# Mutating a nanobody against a putative quinol monooxygenase

A glutamate perched in a loop just ahead of two consecutive glycines was the landmark of this site on a putative quinol monooxygenase from Pseudonocardia sp. An acidic helix led into that loop and a strand led out of it.

Target sequence: MFDSPTPPTLLAKLTALPGKDNEVAALLAELAQEVRAEPGNVVFTVHRLRDDQNVFLVYEVYEDEHAFRAHMSTTHGLTFNERIETLVEGGASQLTWLTSNDT

Starting nanobody (VHH): QVQLVESGGGSVQAGGSLRLSCAASGNTSSIMSVGWFRQAPGKEREGVAALRTRSGRTYYADSVKGRFTVSLDNAKNTVYLQMNSLKPEDTALYYCAAAIYQVFLDKLREDEFDYWGQGTQVTVSA

Residues are numbered sequentially along each chain, not by an antibody scheme. Every structure here was predicted, and each verdict on binding came from scoring the modelled interface, not from a measurement. Each mutant was made from the best design up to that point, called the current lead, and compared with it.

## D106K and E112D

The mutations D106K and E112D, both in the binder's CDR3 loop, were predicted to strengthen binding. The starting nanobody could not be placed reliably on the target, whereas the mutant settled with its Lys106 in a salt bridge to target Glu89. Binder Asp112 made no consistent contact.

Replacing a negative charge with a positive one beside a glutamate was a plausible source of the gain, although the two mutations were not tested apart. The mutant became the current lead.

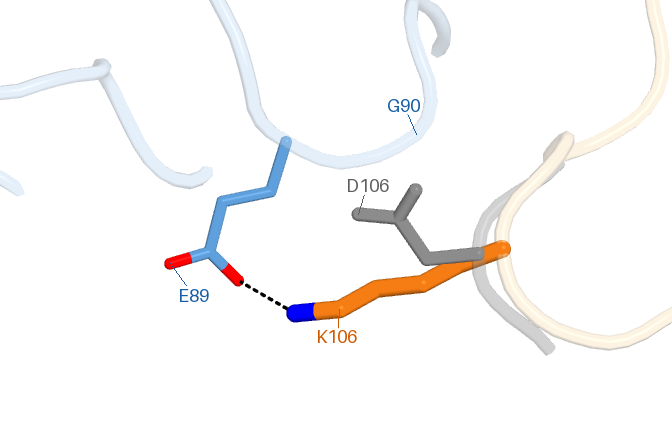
D106K is shown near target Glu89 and Gly90, with the old side chain in gray, the new one in orange and target residues in blue. Only one of the repeated predictions is pictured each time, with dashes for its possible hydrogen bonds; some don't hold up in repeat predictions, and the text doesn't count them.

## R57T and F104N

Pairing R57T in CDR2 with F104N in CDR3 left predicted binding essentially unchanged. Binder Arg57 had hydrogen-bonded to the backbone of target Glu85, a residue the shorter threonine only grazed. Binder Phe104 had rested against target Glu89, Gly90 and Gln94. Asparagine stayed against the latter two and formed hydrogen bonds to the backbone of Glu89 and Ala92.

New polar contacts in one loop may have offset a loss in the other. The current lead was kept.

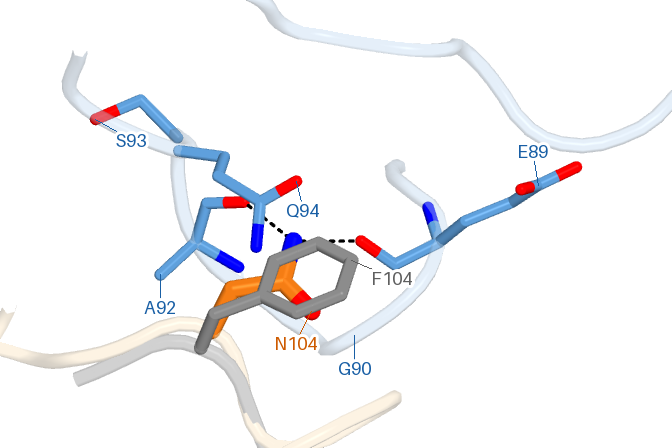
F104N is shown beside target Glu89, Gly90, Ala92, Ser93 and Gln94.

## Q102Y

Q102Y, alone in CDR3, brought a predicted gain. Both the old glutamine and the new tyrosine lay against target Asn81, so no new partner explained the result. A flat, relatively rigid ring may have covered that spot better than a flexible amide side chain. Tyr102 was carried forward.

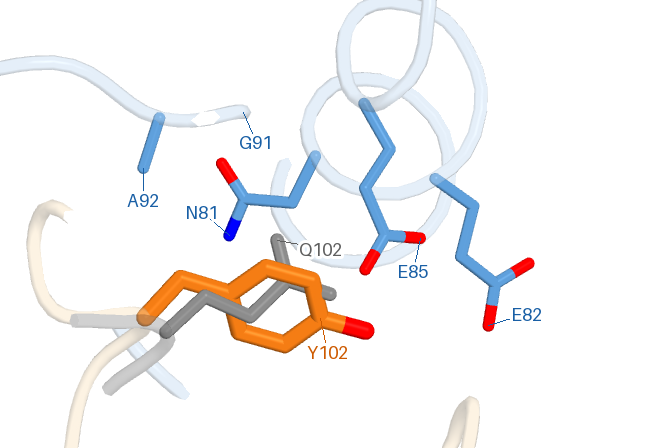
Q102Y is shown with target Asn81, Glu82, Glu85, Gly91 and Ala92.

## F104S

The F104S mutant was inferior by the score. Binder Phe104 had covered target Glu89, Gly90 and Gln94, and with serine there the nanobody had no dependable placement. Since asparagine had been tolerated alongside R57T, an aromatic ring did not appear essential. Serine may simply have offered too little surface to this stretch of loop and strand. The current lead retained Phe104.

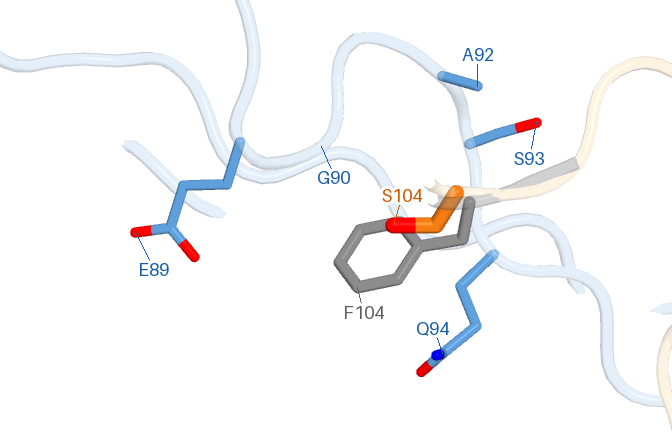
F104S is shown against target Glu89, Gly90, Ala92, Ser93 and Gln94.

## F104P and D111E

Together, the CDR3 mutations F104P and D111E were predicted to strengthen binding. Binder Pro104 kept phenylalanine's contacts with target Gly90 and Gln94 but exchanged Glu89 for Ala92. Binder residue 111 had no lasting contact in either form. Elsewhere, binder Asp112 gained a hydrogen bond to target Gln94, and binder Arg57 traded its bond to the backbone of target Glu85 for a salt bridge with that residue.

Proline restricts the backbone while offering a compact nonpolar surface, so it may have held CDR3 in a suitable shape. An indirect contribution from Glu111 could not be excluded. Both mutations joined the current lead.

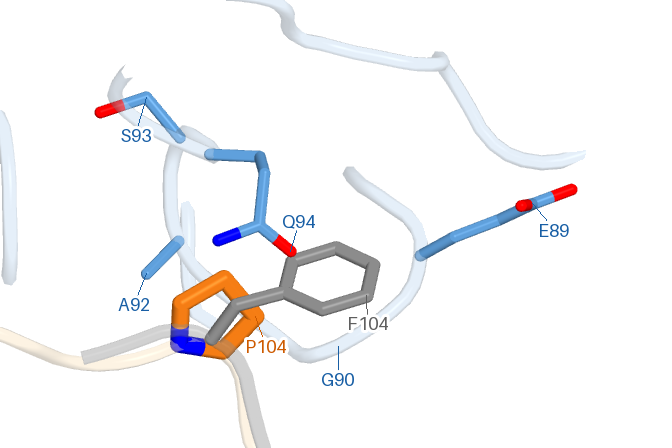
F104P is shown next to target Glu89, Gly90, Ala92, Ser93 and Gln94.

## S55L and Y102D

S55L in CDR2 with Y102D in CDR3 produced a large predicted loss. Binder Ser55 had hydrogen-bonded to target Glu85, while binder Tyr102 had leaned on Asn81 and Glu85. The mutant's position on the target was uncertain.

Leucine lacked the hydroxyl for that bond, and aspartate would have brought negative charge toward an acidic helix. Either could have been responsible, and neither was kept.

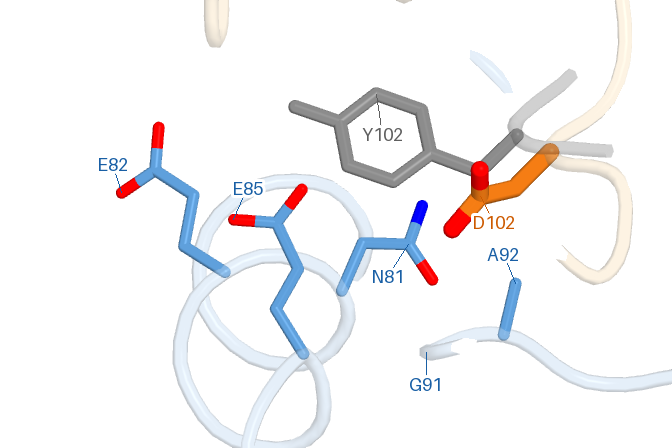
Y102D is laid onto the earlier design's pose, near target Asn81, Glu82, Glu85, Gly91 and Ala92.

## R52F and D114H

With R52F in CDR2 and D114H in CDR3, the mutant was far superior by the score. Binder Arg52 had formed a salt bridge with target Glu85 and hydrogen bonds to the backbone of Gly90 and Gly91. Phenylalanine gave these up but preserved the packing against Glu85 and Gly91. Binder His114 lay against target Met1, whereas aspartate had contacted Phe2.

Other contacts rearranged. Binder Arg54 gained a salt bridge to target Glu82, and binder Tyr101 reached target Met1. Binder Arg57 gave up its packing and salt bridge with target Glu85 and returned to bonding its backbone, while binder Pro104 lost touch with target Gly90.

Glycine leaves its backbone accessible to a flat ring, and phenylalanine is cheaper to remove from water than arginine. That may have outweighed the lost polar bonds, though the share due to His114 was unknown. Both mutations were carried forward.

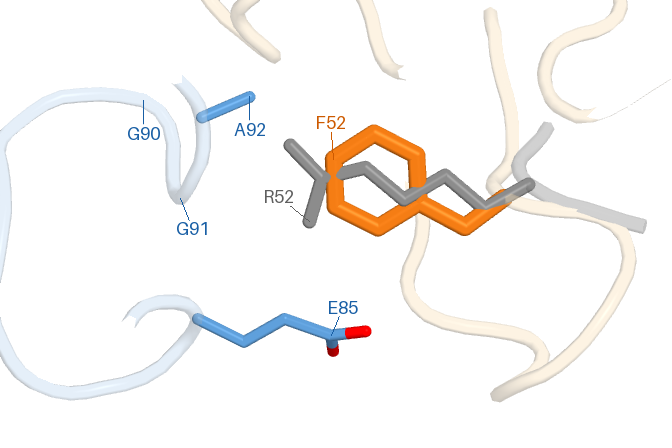
R52F is shown with target Glu85, Gly90, Gly91 and Ala92.

## S55K and L105H

The combination of S55K and L105H was predicted to weaken binding greatly. In the current lead, CDR2 Ser55 bonded to target Glu85, and CDR3 Leu105 shared a backbone-to-backbone hydrogen bond with target Gly90. No reliable complex emerged for the mutant.

Lysine's charge suited the acidic helix, but its length may not have suited serine's niche. Histidine could still have made a backbone bond, so any harm from it presumably involved side-chain fit or loop shape. The pair was dropped.

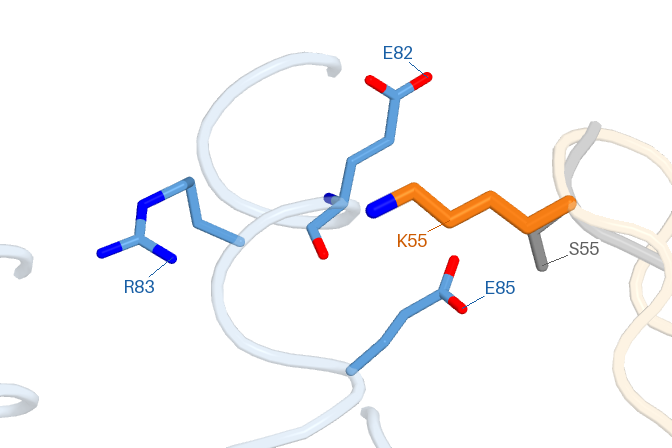
S55K is superimposed on the earlier design's pose, beside target Glu82, Arg83 and Glu85.

## Y101L

Y101L in CDR3 caused a large predicted loss by itself. Binder Tyr101 had nestled against target Met1, Met72 and Leu95, a hydrophobic patch assembled from distant parts of the chain. With leucine, the nanobody could not be positioned with confidence.

Hydrophobicity alone was apparently insufficient. The reach and broad face of the ring, a good partner for methionine, probably mattered. Tyr101 stayed.

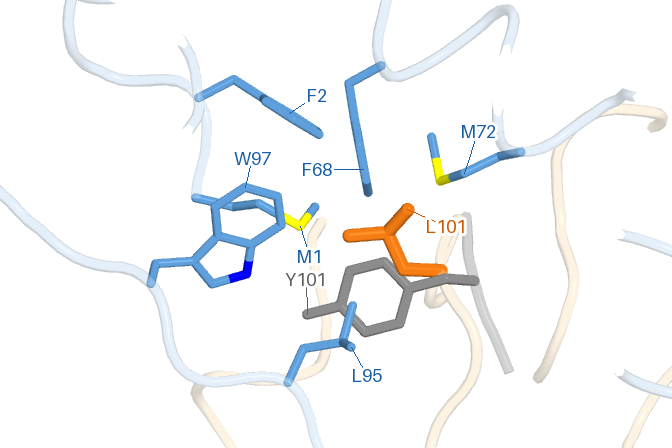
Y101L is laid onto the earlier design's pose, among target Met1, Phe2, Phe68, Met72, Leu95 and Trp97.

## Y102I

Y102I was predicted to weaken binding. Binder Ile102 maintained tyrosine's contact with target Asn81 and even added Ala92, so the contacts did not account for the loss. A branched aliphatic group may have matched this partly polar surface less well than a flat ring. The current lead kept its tyrosine.

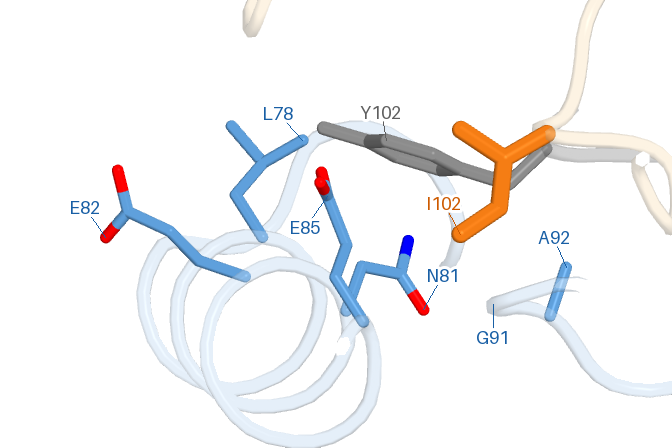
Y102I is shown with target Leu78, Asn81, Glu82, Glu85, Gly91 and Ala92.

## R54I and K106Y

The mutant carrying R54I in CDR2 and K106Y in CDR3 was inferior by the score. Binder Arg54 had lain along target Leu78 and paired its charge with Glu82, but isoleucine scarcely reached either. Binder Lys106, by now only brushing target Glu89, gave way to a tyrosine that packed against Glu89 and Gly90. Binder Tyr101 also lost target Met1.

The added packing seemingly failed to compensate for arginine, whose hydrocarbon stem and charged tip could each serve a different neighbor. Neither mutation was adopted.

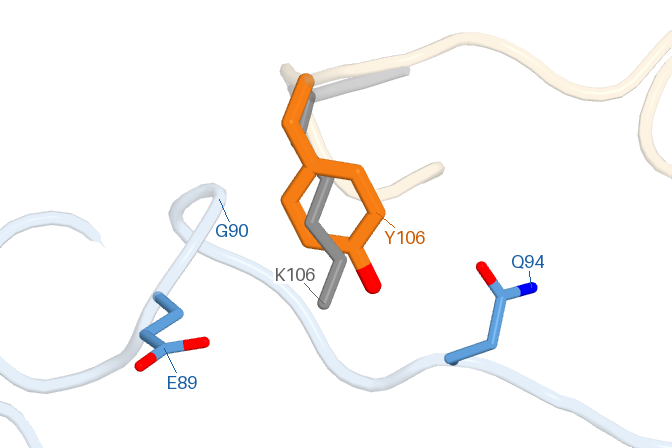
K106Y is shown near target Glu89, Gly90 and Gln94.

## R109K and D112T

R109K with D112T, both in CDR3, led to a large predicted loss. Binder Arg109 had rested on target Gln94 and hydrogen-bonded to the backbone of Leu95, while binder Asp112 bonded to Gln94. The mutant lacked a convincing binding orientation.

Lysine preserved the charge but not arginine's flat array of hydrogen-bond donors, and threonine removed a carboxylate. Either change may have undone the hold on the target strand. The current lead stood.

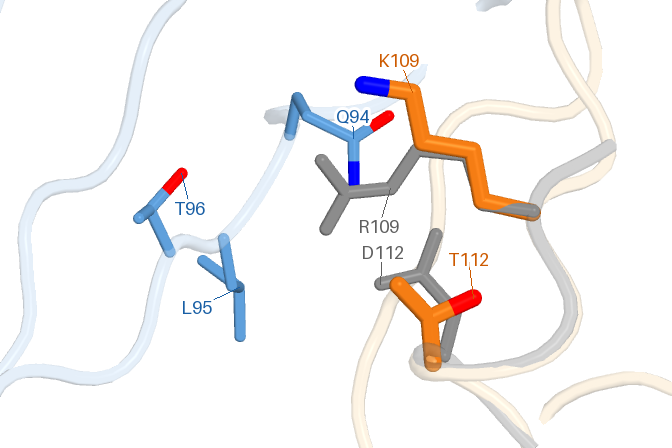
R109K and D112T are placed on the earlier design's pose, alongside target Gln94, Leu95 and Thr96.

## S55Y

On its own, S55Y was predicted to weaken binding sharply. Binder Ser55 had hydrogen-bonded to target Glu85, and with tyrosine the model found no trustworthy arrangement. Tyrosine also had a hydroxyl, but held it much farther from the backbone.

This suggested that the position needed a small side chain, consistent with the leucine and lysine double mutants. Ser55 was retained.

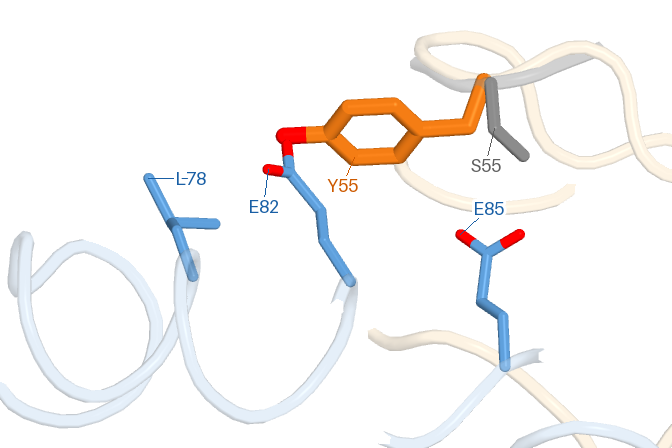
S55Y is overlaid on the earlier design's pose, near target Leu78, Glu82 and Glu85.

## R57H and P104Y

Introducing R57H and P104Y gave a predicted loss. Binder His57 only skimmed target Glu85, without arginine's bond to its backbone. Binder Tyr104 kept proline's contacts with target Ser93 and Gln94 but touched Glu89 and Gly90 in place of Ala92. Binder Lys106 regained its salt bridge to target Glu89, yet target Gln94 lost both its packing with binder Arg109 and its hydrogen bond with binder Asp112.

The larger ring may have favored the target loop at the strand's expense, although His57 could also have contributed. Both mutations were set aside.

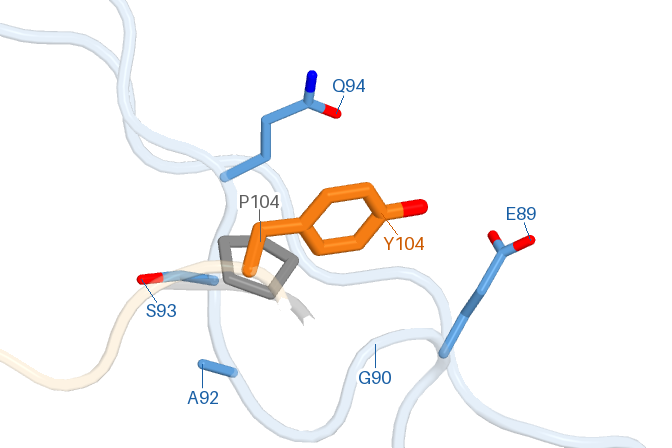
P104Y is shown beside target Glu89, Gly90, Ala92, Ser93 and Gln94.

## I100L and Y102Q

The CDR3 pair I100L and Y102Q scored about level with the current lead. Binder Ile100 had packed against target Met1, Phe2 and Arg69, whereas leucine made only glancing contact with Phe2, Arg69 and Met72. Binder Gln102 lightly touched target Asn81 and nearby residues where tyrosine had packed, and binder Tyr101 and His114 both lost target Met1.

These looser contacts did not explain the even result, especially given the earlier gain from Q102Y. The current lead was unchanged.

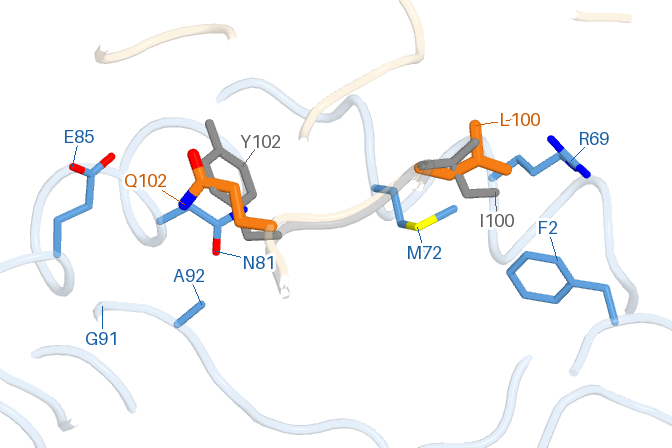
Y102Q and I100L are shown with target Phe2, Arg69, Met72, Asn81, Glu85, Gly91 and Ala92.

## I100V and P104D

I100V combined with P104D was far inferior by the score. The nanobody shifted on the target. Binder Val100 left isoleucine's partners, target Met1, Phe2 and Arg69, and merely grazed Asn81 and Ala92. Binder Asp104 moved from proline's place on target Ala92, Ser93 and Gln94 to Thr96 and Trp97, bonding to the tryptophan's backbone. Binder Tyr101 lost target Met1, and binder Asp112 lost its bond to target Gln94.

Exchanging proline's constraint for a charge may have unsettled CDR3, but the smaller valine could have played a part. The mutant was discarded.

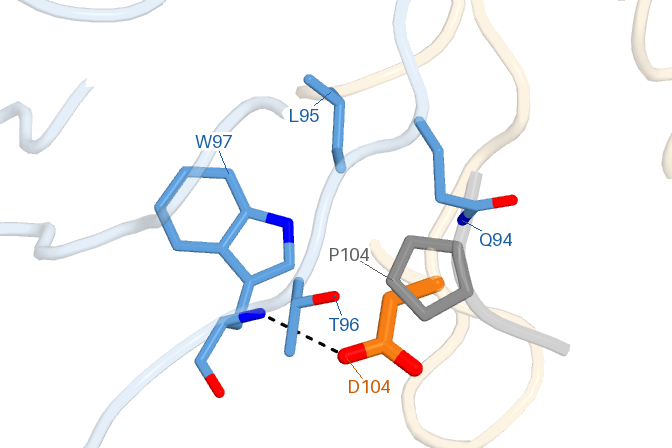
P104D is shown with the old binder laid onto the new pose, near target Gln94, Leu95, Thr96 and Trp97.

## The resulting design and what the target favored

The best design was the lead established by R52F and D114H, which also carried Q102Y, F104P, D106K, D111E and E112D. It was far superior to the start by the score, and its interface was predicted with confidence.

Final sequence: QVQLVESGGGSVQAGGSLRLSCAASGNTSSIMSVGWFRQAPGKEREGVAALFTRSGRTYYADSVKGRFTVSLDNAKNTVYLQMNSLKPEDTALYYCAAAIYYVPLKKLREEDFHYWGQGTQVTVSA

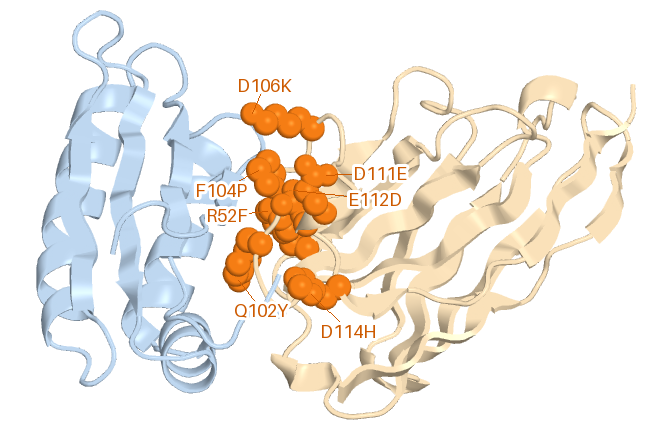
The whole final complex is shown with the target in pale blue, the binder in pale orange and the side chains that differ from the start as orange spheres.

In CDR2, the predictions favored a mixed surface facing the target's acidic helix. Aromatic Phe52 covered target Glu85 and Gly91, long and positive Arg54 spanned Leu78 and Glu82, and small, polar Ser55 bonded to Glu85. Binder Arg57 added a bond to the target backbone but seemed more replaceable, and Met32 of CDR1 rested on target Leu78.

In CDR3, they favored an aromatic Tyr101 on the target's hydrophobic patch, with binder Ile100 and His114 also meeting target Met1. Tyrosine was preferred at binder position 102 against target Asn81, though less strictly. Compact Pro104, the backbone of Leu105, and the hydrogen-bonding side chains of Arg109 and Asp112 held the target's loop and strand from Gly90 to Leu95. Binder Lys106 suited nearby target Glu89, but their salt bridge did not persist.

The predictions argued most directly against bulk at binder position 55, aliphatic replacements for Tyr101 or Tyr102, and serine at 104. Less certainly, because the evidence came from paired mutations, they disfavored aspartate at 102 or 104, the removal of Arg54, and changes that loosened the contacts around target Gln94.